Target, the nascent polypeptide-associated complex protein from Archaea (possibly one domain of it): MLGRKMSPRALARTLKRMGITVKEIPDATEVTIRTGTEIIVIEEPKIQVMKMQGEEIFQITGKTVRKPLVVEERIEIPDEDVKLVAEQVGCSLEEAEKALIESKGDIAEAIIRLRAEKK

Starting binder, a 73-residue minibinder: SNGMDVEVEVVEMDGKRYLAVRAEDGDEETIFLVKTKKKTFESEEELEKIAEEAKKKKNYTDLIIYLLKLAQQ

Co-folded model of the target and the binder:
Amino acid sequence: MLGRKMSPRALARTLKRMGITVKEIPDATEVTIRTGTEIIVIEEPKIQVMKMQGEEIFQITGKTVRKPLVVEERIEIPDEDVKLVAEQVGCSLEEAEKALIESKGDIAEAIIRLRAEKK
Amino acid sequence: SNGMDVEVEVVEMDGKRYLAVRAEDGDEETIFLVKTKKKTFESEEELEKIAEEAKKKKNYTDLIIYLLKLAQQ
Repeated sequence: MLGRKMSPRALARTLKRMGITVKEIPDATEVTIRTGTEIIVIEEPKIQVMKMQGEEIFQITGKTVRKPLVVEERIEIPDEDVKLVAEQVGCSLEEAEKALIESKGDIAEAIIRLRAEKK
Repeated sequence: SNGMDVEVEVVEMDGKRYLAVRAEDGDEETIFLVKTKKKTFESEEELEKIAEEAKKKKNYTDLIIYLLKLAQQ
């Protein structure tokens, strides 16, 4: 008499009666799955791990967003930090950004590095 | 029809291969990740057979049991 879909608690109880262990991974904010063609992001996921006889599967339920594959090599550098470094050194925004990336976002180190390079 | 809307593909996570079984029921989507040691999932034909069997399951409980048995192979 089970329907196609049941609540997570009802499903977990049913599986436990059949000898399947169910554990929840709490407080997950995001799951990212990279496939050969796209990136699948599951937001605010409910994640359950189901185990039987030493084998596991993950059940992930949430809002799914599909994105194209984009290779992005970046360190998060705020635009205001880039502008600050450029103003302090008198260099282009591009030069300031590169220095901040090399300095792992450390403004003081980026300025010192750029000023040293001018000599 | 009597089946779920199911899609199956192979994905990698941390250098390990998983079978991703996506099941859609109404407005919500559920993804099952099945780790397997077996390389039987290399062809589209095998993936389609798994998807067709998964679509035949009448509820998530039966689907989960099927997927756990696949993981044991």

The site is a greasy patch with a charged rim. The target's helix offers Leu11, Leu15 and Met18, and its strands add Ile33, Ile42, Met50, Met52, Ile57, Phe58 and Ile60. Around them sit Lys5, Glu38, Glu55 and Arg66. The binder lays its third strand along the target's Phe58 and Ile60, pairing backbone to backbone, while its second helix covers the oily patch.

Every structure here is a computer model, and whether an edit helps, hurts or leaves binding alone was also computed, not measured. The starting design is the first "current lead"; a mutant replaces it only when predicted to bind better.

## Strand and helix together

What happens when the binder takes R22M, E29R, I64N and I65F at once? Arg22 sits near the target's Arg66, like charge facing like. Glu29 bridges to Arg66 and hydrogen-bonds Thr64. On the second helix, Ile64 nestles among Leu11, Leu15, Met50 and Ile57, and Ile65 touches Met18.

This mutant is predicted to bind far worse, so the current lead stays. The model gives no reliable placement, and new contacts cannot be read. One plausible factor is that E29R sets positive charge against Arg66 while I64N puts a polar group in an oily pocket, but four edits share the result.

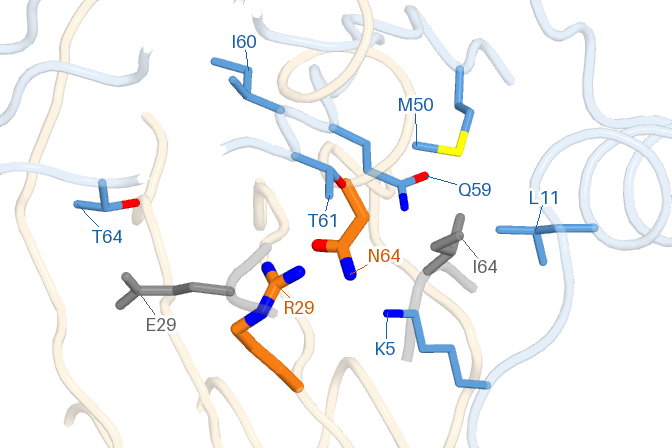
E29R and I64N laid onto the earlier pose, old side chains gray, new ones orange, and the target's Lys5, Leu11, Met50, Gln59, Ile60, Thr61 and Thr64 blue. Dashes in these pictures mark polar contacts in a single prediction; the text counts only contacts that most of the models share.

## Two lysines at the edge

Do the binder's outlying lysines matter? The edits are K35N, at the end of the third strand, and K57E, in a loop. Lys35 lightly grazes the target's Glu55 and Glu56; Lys57 has no steady contact.

The mutant underperforms in silico by a wide margin, and the current lead is kept. No dependable pose emerges. Losing positive charge near two glutamates may contribute, yet the old contacts were too slight to explain so large a drop.

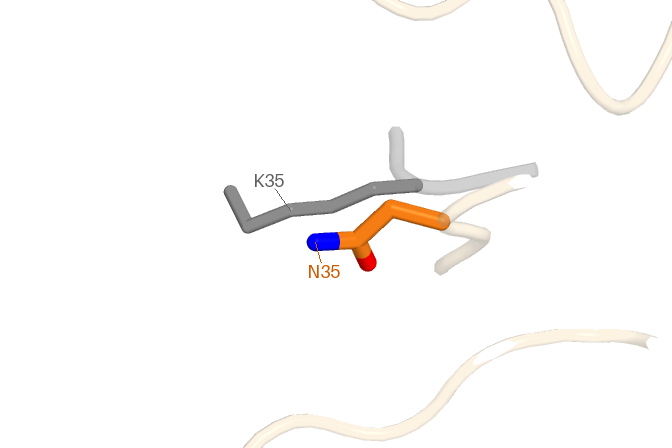
K35N laid onto the earlier pose, with no target residue close enough to be drawn.

## A charge and a ring

Now take E28R on the third strand with L68F on the second helix. Glu28 bridges to the target's Lys5 and touches Thr61. Leu68 rests on Ile20, Met52 and Ile57. Is a salt bridge worth more than a ring?

The pair is predicted to bind better, and both edits carry forward. Arg28 only grazes Thr61, so the bridge is gone. Phe68 keeps all its old neighbors and adds Met50, Lys51 and Glu55. The larger aromatic surface likely helps, though the edits were not separated.

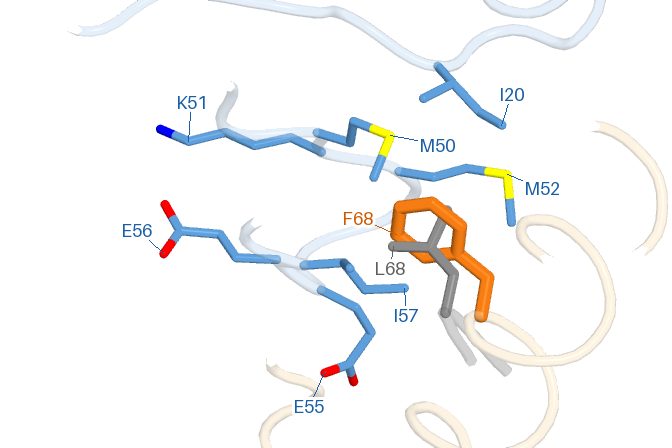
L68F beside the target's Ile20, Met50, Lys51, Met52, Glu55, Glu56 and Ile57.

## One small residue

What does a single edit, A20L, do? Ala20 lies on the binder's second strand and has no steady contact with the target.

This mutant outperforms the current lead in silico and takes its place. Leu20 now reaches the target's Ile33. The likely reason is simple: a longer greasy side chain meets a greasy partner that alanine was too short to touch. Here the edit stands alone, so the credit is its own.

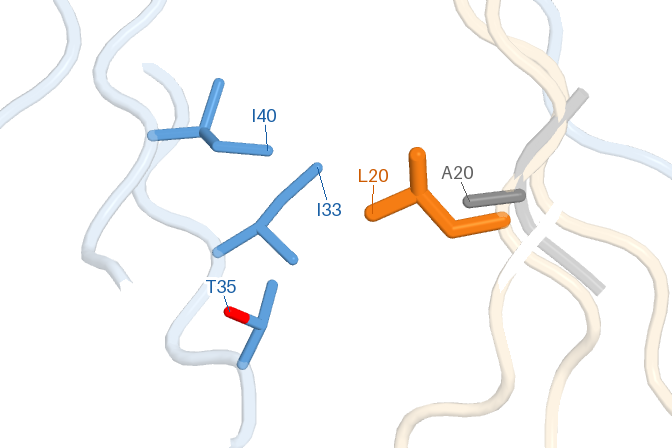
A20L beside the target's Ile33, Thr35 and Ile40.

## Three strands and a helix

Can the binder absorb V11T, R22E, T30Q and L67W together? Val11 touches the target's Thr35. Arg22 faces Arg66, Thr30 rests on Gln59 and Thr61, and Leu67 just brushes Ile57.

It is predicted to bind far worse, leaving the current lead in place. With no trustworthy pose, there are no new contacts to weigh. R22E looks sensible on charge alone, so the trouble may lie with its companions, but nothing here isolates it.

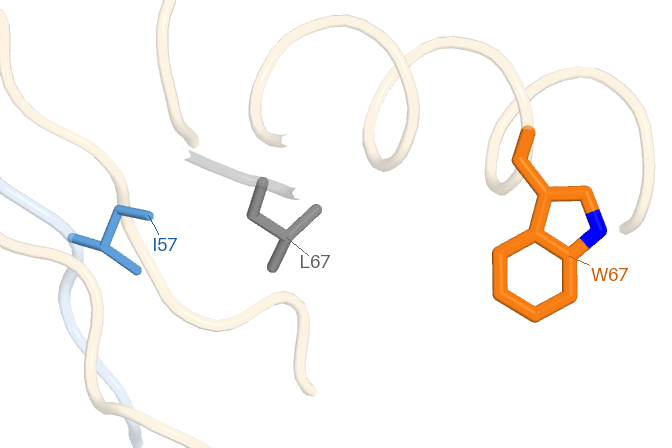
L67W laid onto the earlier pose, with the target's Ile57.

## Tryptophan and proline

Consider E9W on the first strand and L33P on the third. Glu9 touches the target's Thr35 but sits near Glu38, another negative charge. Leu33 rests on Ile33 and pairs backbone to backbone with Phe58. Which matters more, relief from the repulsion or the pairing?

In the prediction binding is far worse, and neither edit is kept. The model cannot place this mutant with confidence. Proline generally suits a paired strand poorly, which may be the larger problem, though E9W came with it.

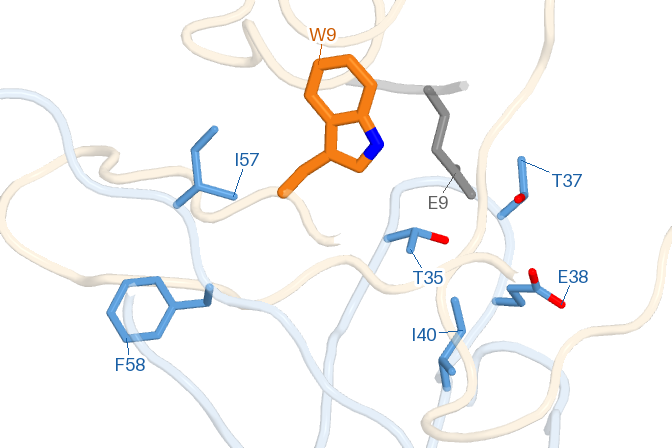
E9W laid onto the earlier pose, with the target's Thr35, Thr37, Glu38, Ile40, Ile57 and Phe58.

## Gentle swaps on the third strand

How sensitive is the central strand to small changes, I31V and F32Y? Ile31 touches the target's Ile33 and Ile42 and pairs with Ile60 through the backbone. Phe32 sits against Met50, Ile57 and Gln59.

Predicted binding is about level, so the current lead remains. Val31 keeps the backbone pairing and Ile42 but lets go of Ile33. Tyr32 holds all three of its neighbors. Similar size and, at 32, a retained aromatic ring probably explain the tolerance.

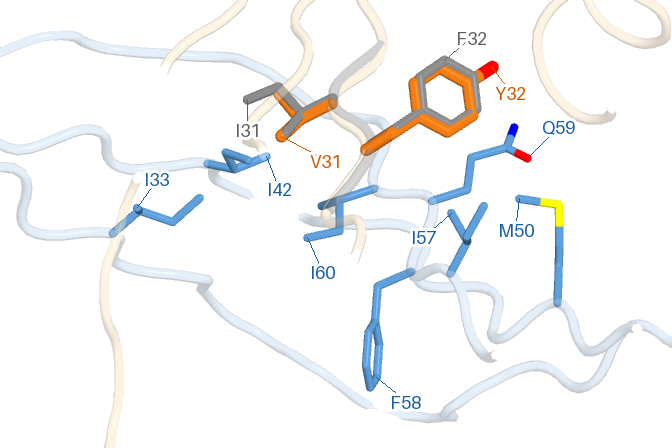
I31V and F32Y beside the target's Ile33, Ile42, Met50, Ile57, Phe58, Gln59 and Ile60.

## Neutral at 22, aromatic at 67

What if R22Q removes the charge facing the target's Arg66 while L67Y enlarges a helix residue that only skims Ile57?

The mutant is predicted to bind far worse, and the current lead holds. No pose can be relied on. Relieving like charge should not hurt by itself, so the contacts leave this result unexplained.

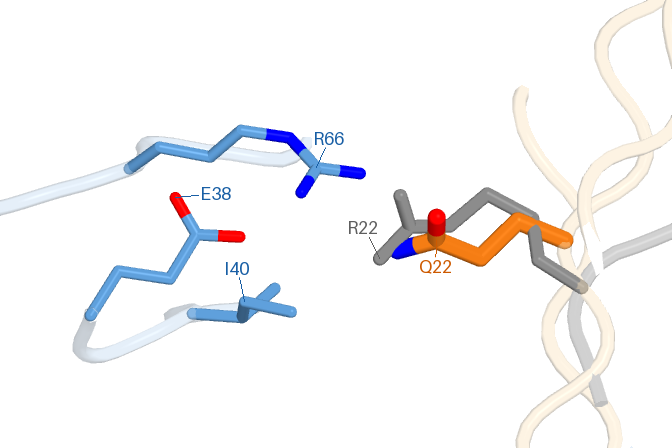
R22Q beside the target's Glu38, Ile40 and Arg66.

## Same formula, new shape

Does the branching of a side chain matter? L33I swaps one greasy residue for its isomer, and K58M alters a loop. Leu33 touches the target's Ile33 and pairs with Phe58 through the backbone; Lys58 only grazes Met1.

Computed binding is worse, so the current lead stands. Ile33 keeps the backbone pairing but touches the target's Ile60 instead of its Ile33. Met58 has no steady contact. The changed side-chain fit at 33 may matter, although K58M shares the result.

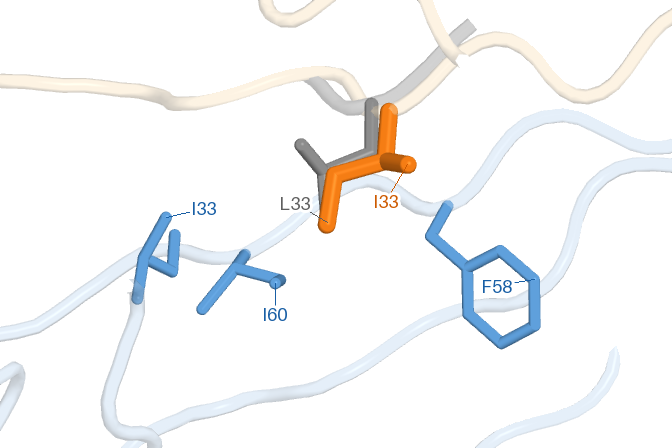
L33I beside the target's Ile33, Phe58 and Ile60.

## Polar changes at several points

Here come R22Q, E29Q, I64S and L67F. Arg22 faces Arg66; Glu29 bridges to that same arginine and hydrogen-bonds Thr64. Ile64 sits on Leu11, Leu15 and Met50, and Leu67 skims Ile57. Can polarity replace charge and grease?

The prediction is far worse binding, and the current lead is unchanged. The pose is again unreliable. Losing Glu29's charge and Ile64's greasy surface are both plausible causes, not separable ones.

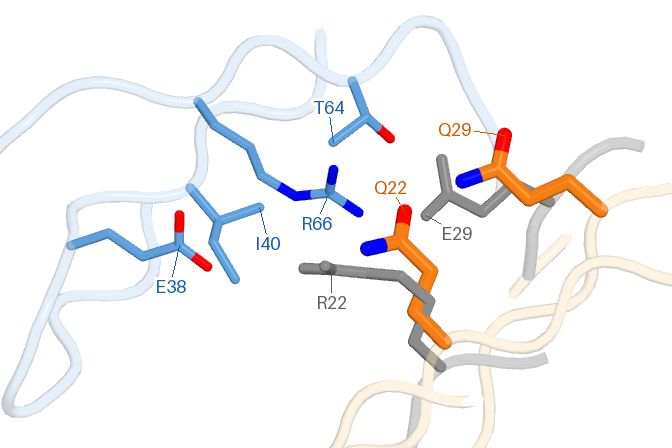
R22Q and E29Q laid onto the earlier pose, with the target's Glu38, Ile40, Thr64 and Arg66.

## Reshaping four contacts

Could R28G, I31L, T61W and F68V rearrange the interface usefully? Arg28 has no steady contact. Ile31 touches the target's Ile33 and Ile42 and pairs with Ile60, Thr61 touches Met18, and Phe68 covers Ile20, Met50, Lys51, Met52, Glu55 and Ile57.

This mutant underperforms in silico, and none of its edits carry forward. Trp61 gains Met6, Leu11 and Thr14, and Gly28 brushes Leu2. But Leu31 keeps only its backbone pairing, and Val68 loses Met50, Lys51 and Glu55. Ile64 also drops Leu15 and Met50. Lost greasy contact probably outweighs the gains.

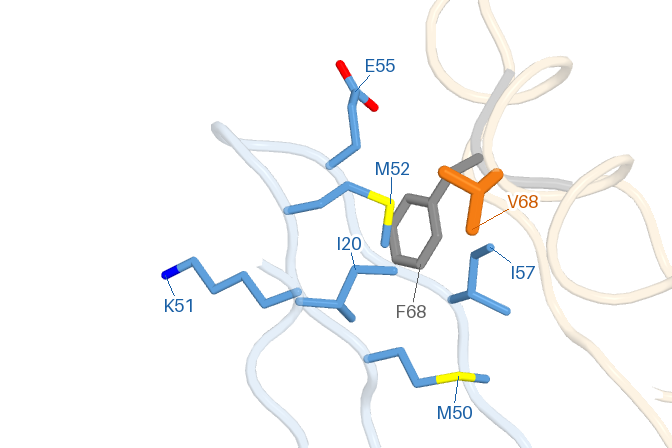
F68V beside the target's Ile20, Met50, Lys51, Met52, Glu55 and Ile57.

## The end of the helix

What do K35R and Q72M change? Lys35 lightly touches the target's Glu56. Gln72, near the binder's end, hydrogen-bonds Gln53.

Almost nothing, by the prediction: binding is about equal and the current lead is retained. Arg35 keeps the same faint touch. Met72 gives up the hydrogen bond but sits against Met52 and Gln53, a trade that may roughly balance.

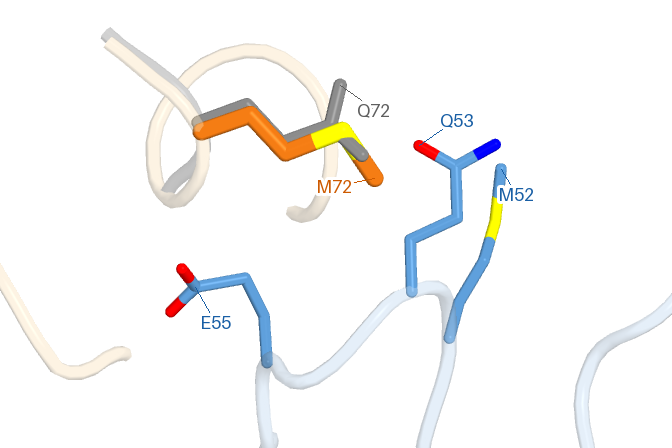
Q72M beside the target's Met52, Gln53 and Glu55.

## Branched side chains

Will L20I and L67V, both still greasy, serve as well? Leu20 rests on the target's Ile33, and Leu67 skims Ile57.

They are predicted to bind worse, so the current lead continues. Ile20 only grazes Ile33 and Ile40, while Val67 makes firmer contact with Ile57. Elsewhere, Glu29 trades its salt bridge to Arg66 for a backbone pairing with Gly62. The weaker reach at 20 and the lost bridge may both count.

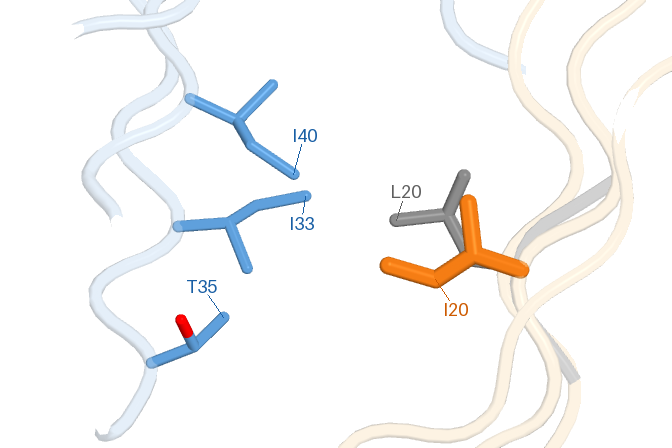
L20I beside the target's Ile33, Thr35 and Ile40.

## Charge out, charge in

Next, R22A, K35R, I65E and L70I. Arg22 faces the target's Arg66, Lys35 grazes Glu56, Ile65 touches Met18, and Leu70 touches nothing steadily. Does the binder keep its footing?

It is predicted to bind far worse, and the current lead stays. The whole pose shifts: Ala22, Glu65 and Ile70 have no steady contact, Arg35 brushes Gln48, and Gln72 loses its hydrogen bond to Gln53. A charge at 65 may disfavor the greasy contact with Met18, but the shift cannot be pinned on one edit.

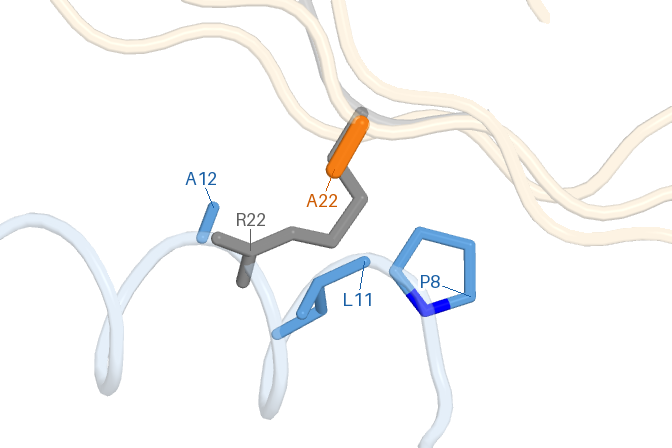
R22A with the old binder laid onto the new pose, near the target's Pro8, Leu11 and Ala12.

## Reversing a charge

Position 22 returns with R22E, now beside T61A. Arg22 still faces the target's Arg66, and Thr61 touches Met18. What does the reversal bring?

This mutant outperforms the current lead in silico, and both edits carry forward. Glu22 forms a salt bridge with Arg66, while Ala61 touches Met6 instead of Met18. Turning repulsion into attraction is the likeliest reason, though T61A may contribute.

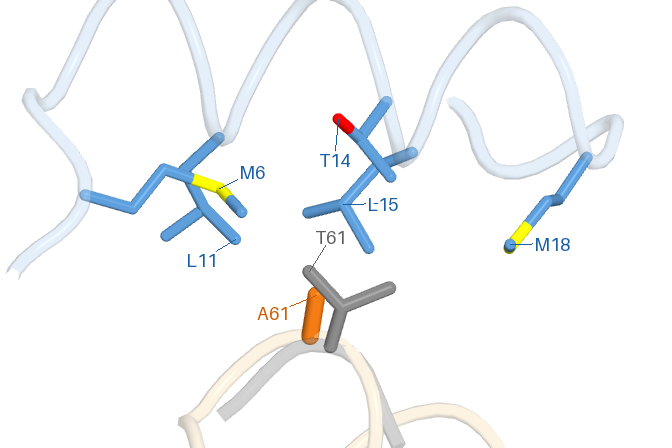
T61A beside the target's Met6, Leu11, Thr14, Leu15 and Met18.

## Trading sizes

Suppose F32V shrinks a strand residue while A71L enlarges a helix one. Phe32 lies against the target's Met50, Ile57 and Gln59; Ala71 touches Glu55. Do the two balance?

Predicted binding falls far below that of the current lead, which remains. No sound pose results. Valine lacks the ring's broad surface, a likely loss, but A71L could also crowd its surroundings.

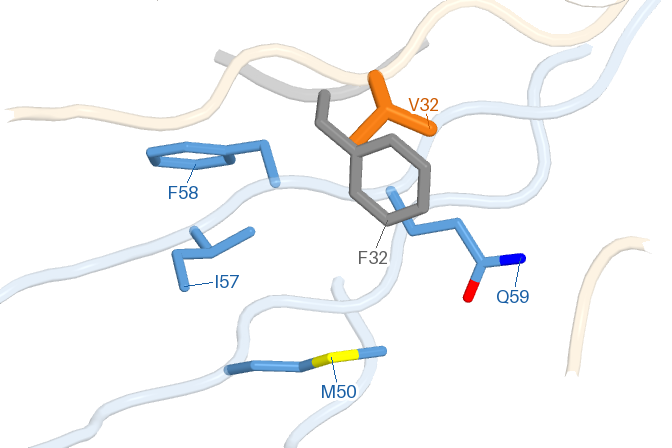
F32V beside the target's Met50, Ile57, Phe58 and Gln59.

## Two glutamines

Can glutamine stand in on the third strand through T30Q and F32Q? Thr30's side chain hydrogen-bonds the backbone of the target's Ile60 and also bonds Thr61. Phe32 touches Met50, Ile57 and Gln59.

The double mutant is predicted to bind far worse, and the current lead is kept. Its pose is not dependable. Replacing an aromatic ring with a polar chain beside Met50 and Ile57 is a probable cost, with T30Q's share unknown.

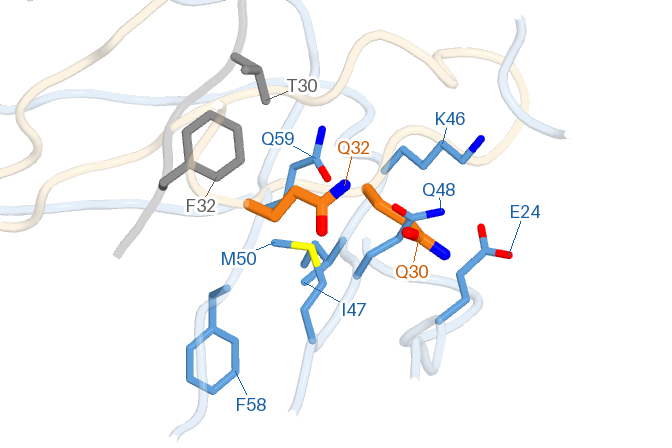
F32Q and T30Q laid onto the earlier pose, with the target's Lys46, Ile47, Gln48, Met50, Phe58 and Gln59 and the binder's Glu24.

## Four scattered edits

What of E9R, E24Q, A54L and Q72M? Glu9 touches the target's Thr35 but faces Glu38, its own charge repeated. Gln72 hydrogen-bonds Gln53. Glu24 and Ala54 have no steady contact.

Together they are predicted to bind better, and all four carry forward. Arg9 keeps Thr35, hydrogen-bonds Thr37 and bridges to Glu38, despite lying near Arg66. Met72 touches Met52 and Gln53. Gln24 and Leu54 still touch nothing steadily. The new attraction at 9 is a likely contributor, not a proven sole cause.

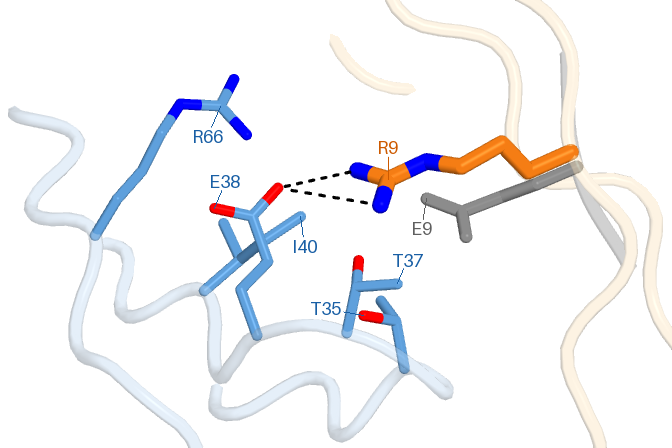
E9R beside the target's Thr35, Thr37, Glu38, Ile40 and Arg66.

## The helix's near end

Finally, how do Y60L and I65E fare? Tyr60 touches the target's Leu2, Arg4 and Leu11, and Ile65 touches Met18.

The two are predicted to bind about as well as the current lead, which is not replaced. Leu60 holds Leu11 and finds Met1, while Glu65 still touches Met18. Ala61 gains Met6, but Lys37 loses its salt bridge with Glu55. These small gains and losses may offset one another.

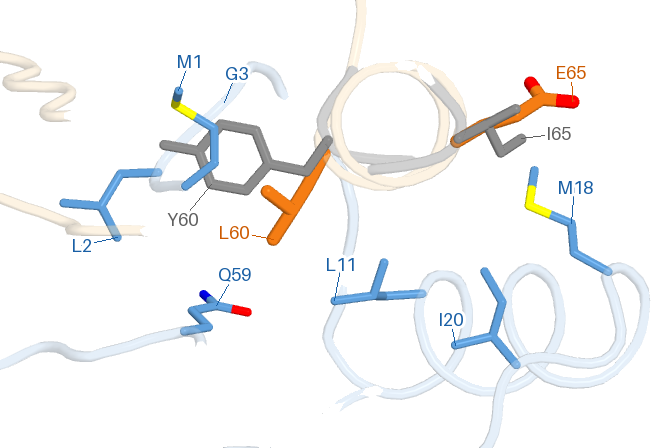
Y60L and I65E beside the target's Met1, Leu2, Gly3, Leu11, Met18, Ile20 and Gln59.

## The design that remains

The overall best is the mutant that added E9R, E24Q, A54L and Q72M to the earlier A20L, R22E, E28R, T61A and L68F. It is predicted to bind far better than the starting design.

Final binder: SNGMDVEVRVVEMDGKRYLLVEAQDGDRETIFLVKTKKKTFESEEELEKIAEELKKKKNYADLIIYLFKLAMQ

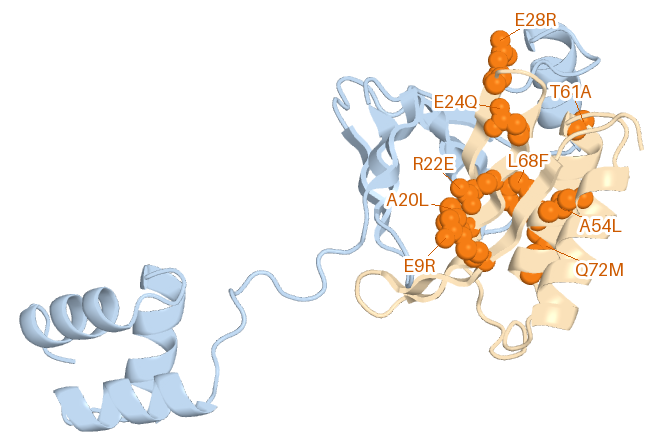
The whole final complex, target pale blue and binder pale orange, with side chains that differ from the start as orange spheres.

## What this target wants

The predictions favor a greasy core with matched charges around it. On the binder's helix, Phe68 covers the widest patch, from Ile20 to Ile57, and a large aromatic looks better there than valine. Ile64 sits on Leu15 and Met50; both polar replacements came in mutants predicted far worse, though never alone. Position 65 is less clear, since glutamate appears in both a poor mutant and a neutral one.

On the strands, Leu20 has the cleanest support: leucine alone improved on alanine by reaching Ile33. Position 32 seems to want an aromatic, with phenylalanine and tyrosine about equal. Positions 31 and 33 pair with Ile60 and Phe58 through the backbone and favor greasy side chains; proline at 33 is best avoided.

At the rim, the predictions favor negative charge at 22 and 29 facing Arg66, and positive charge at 9 facing Glu38. Glutamate at 22 also appeared in one poor mutant, so it is no guarantee. Met72 looks acceptable, not essential. Above all, avoid like charges face to face and polar groups against the oily patch, and treat lessons from bundled edits as leads to test one at a time.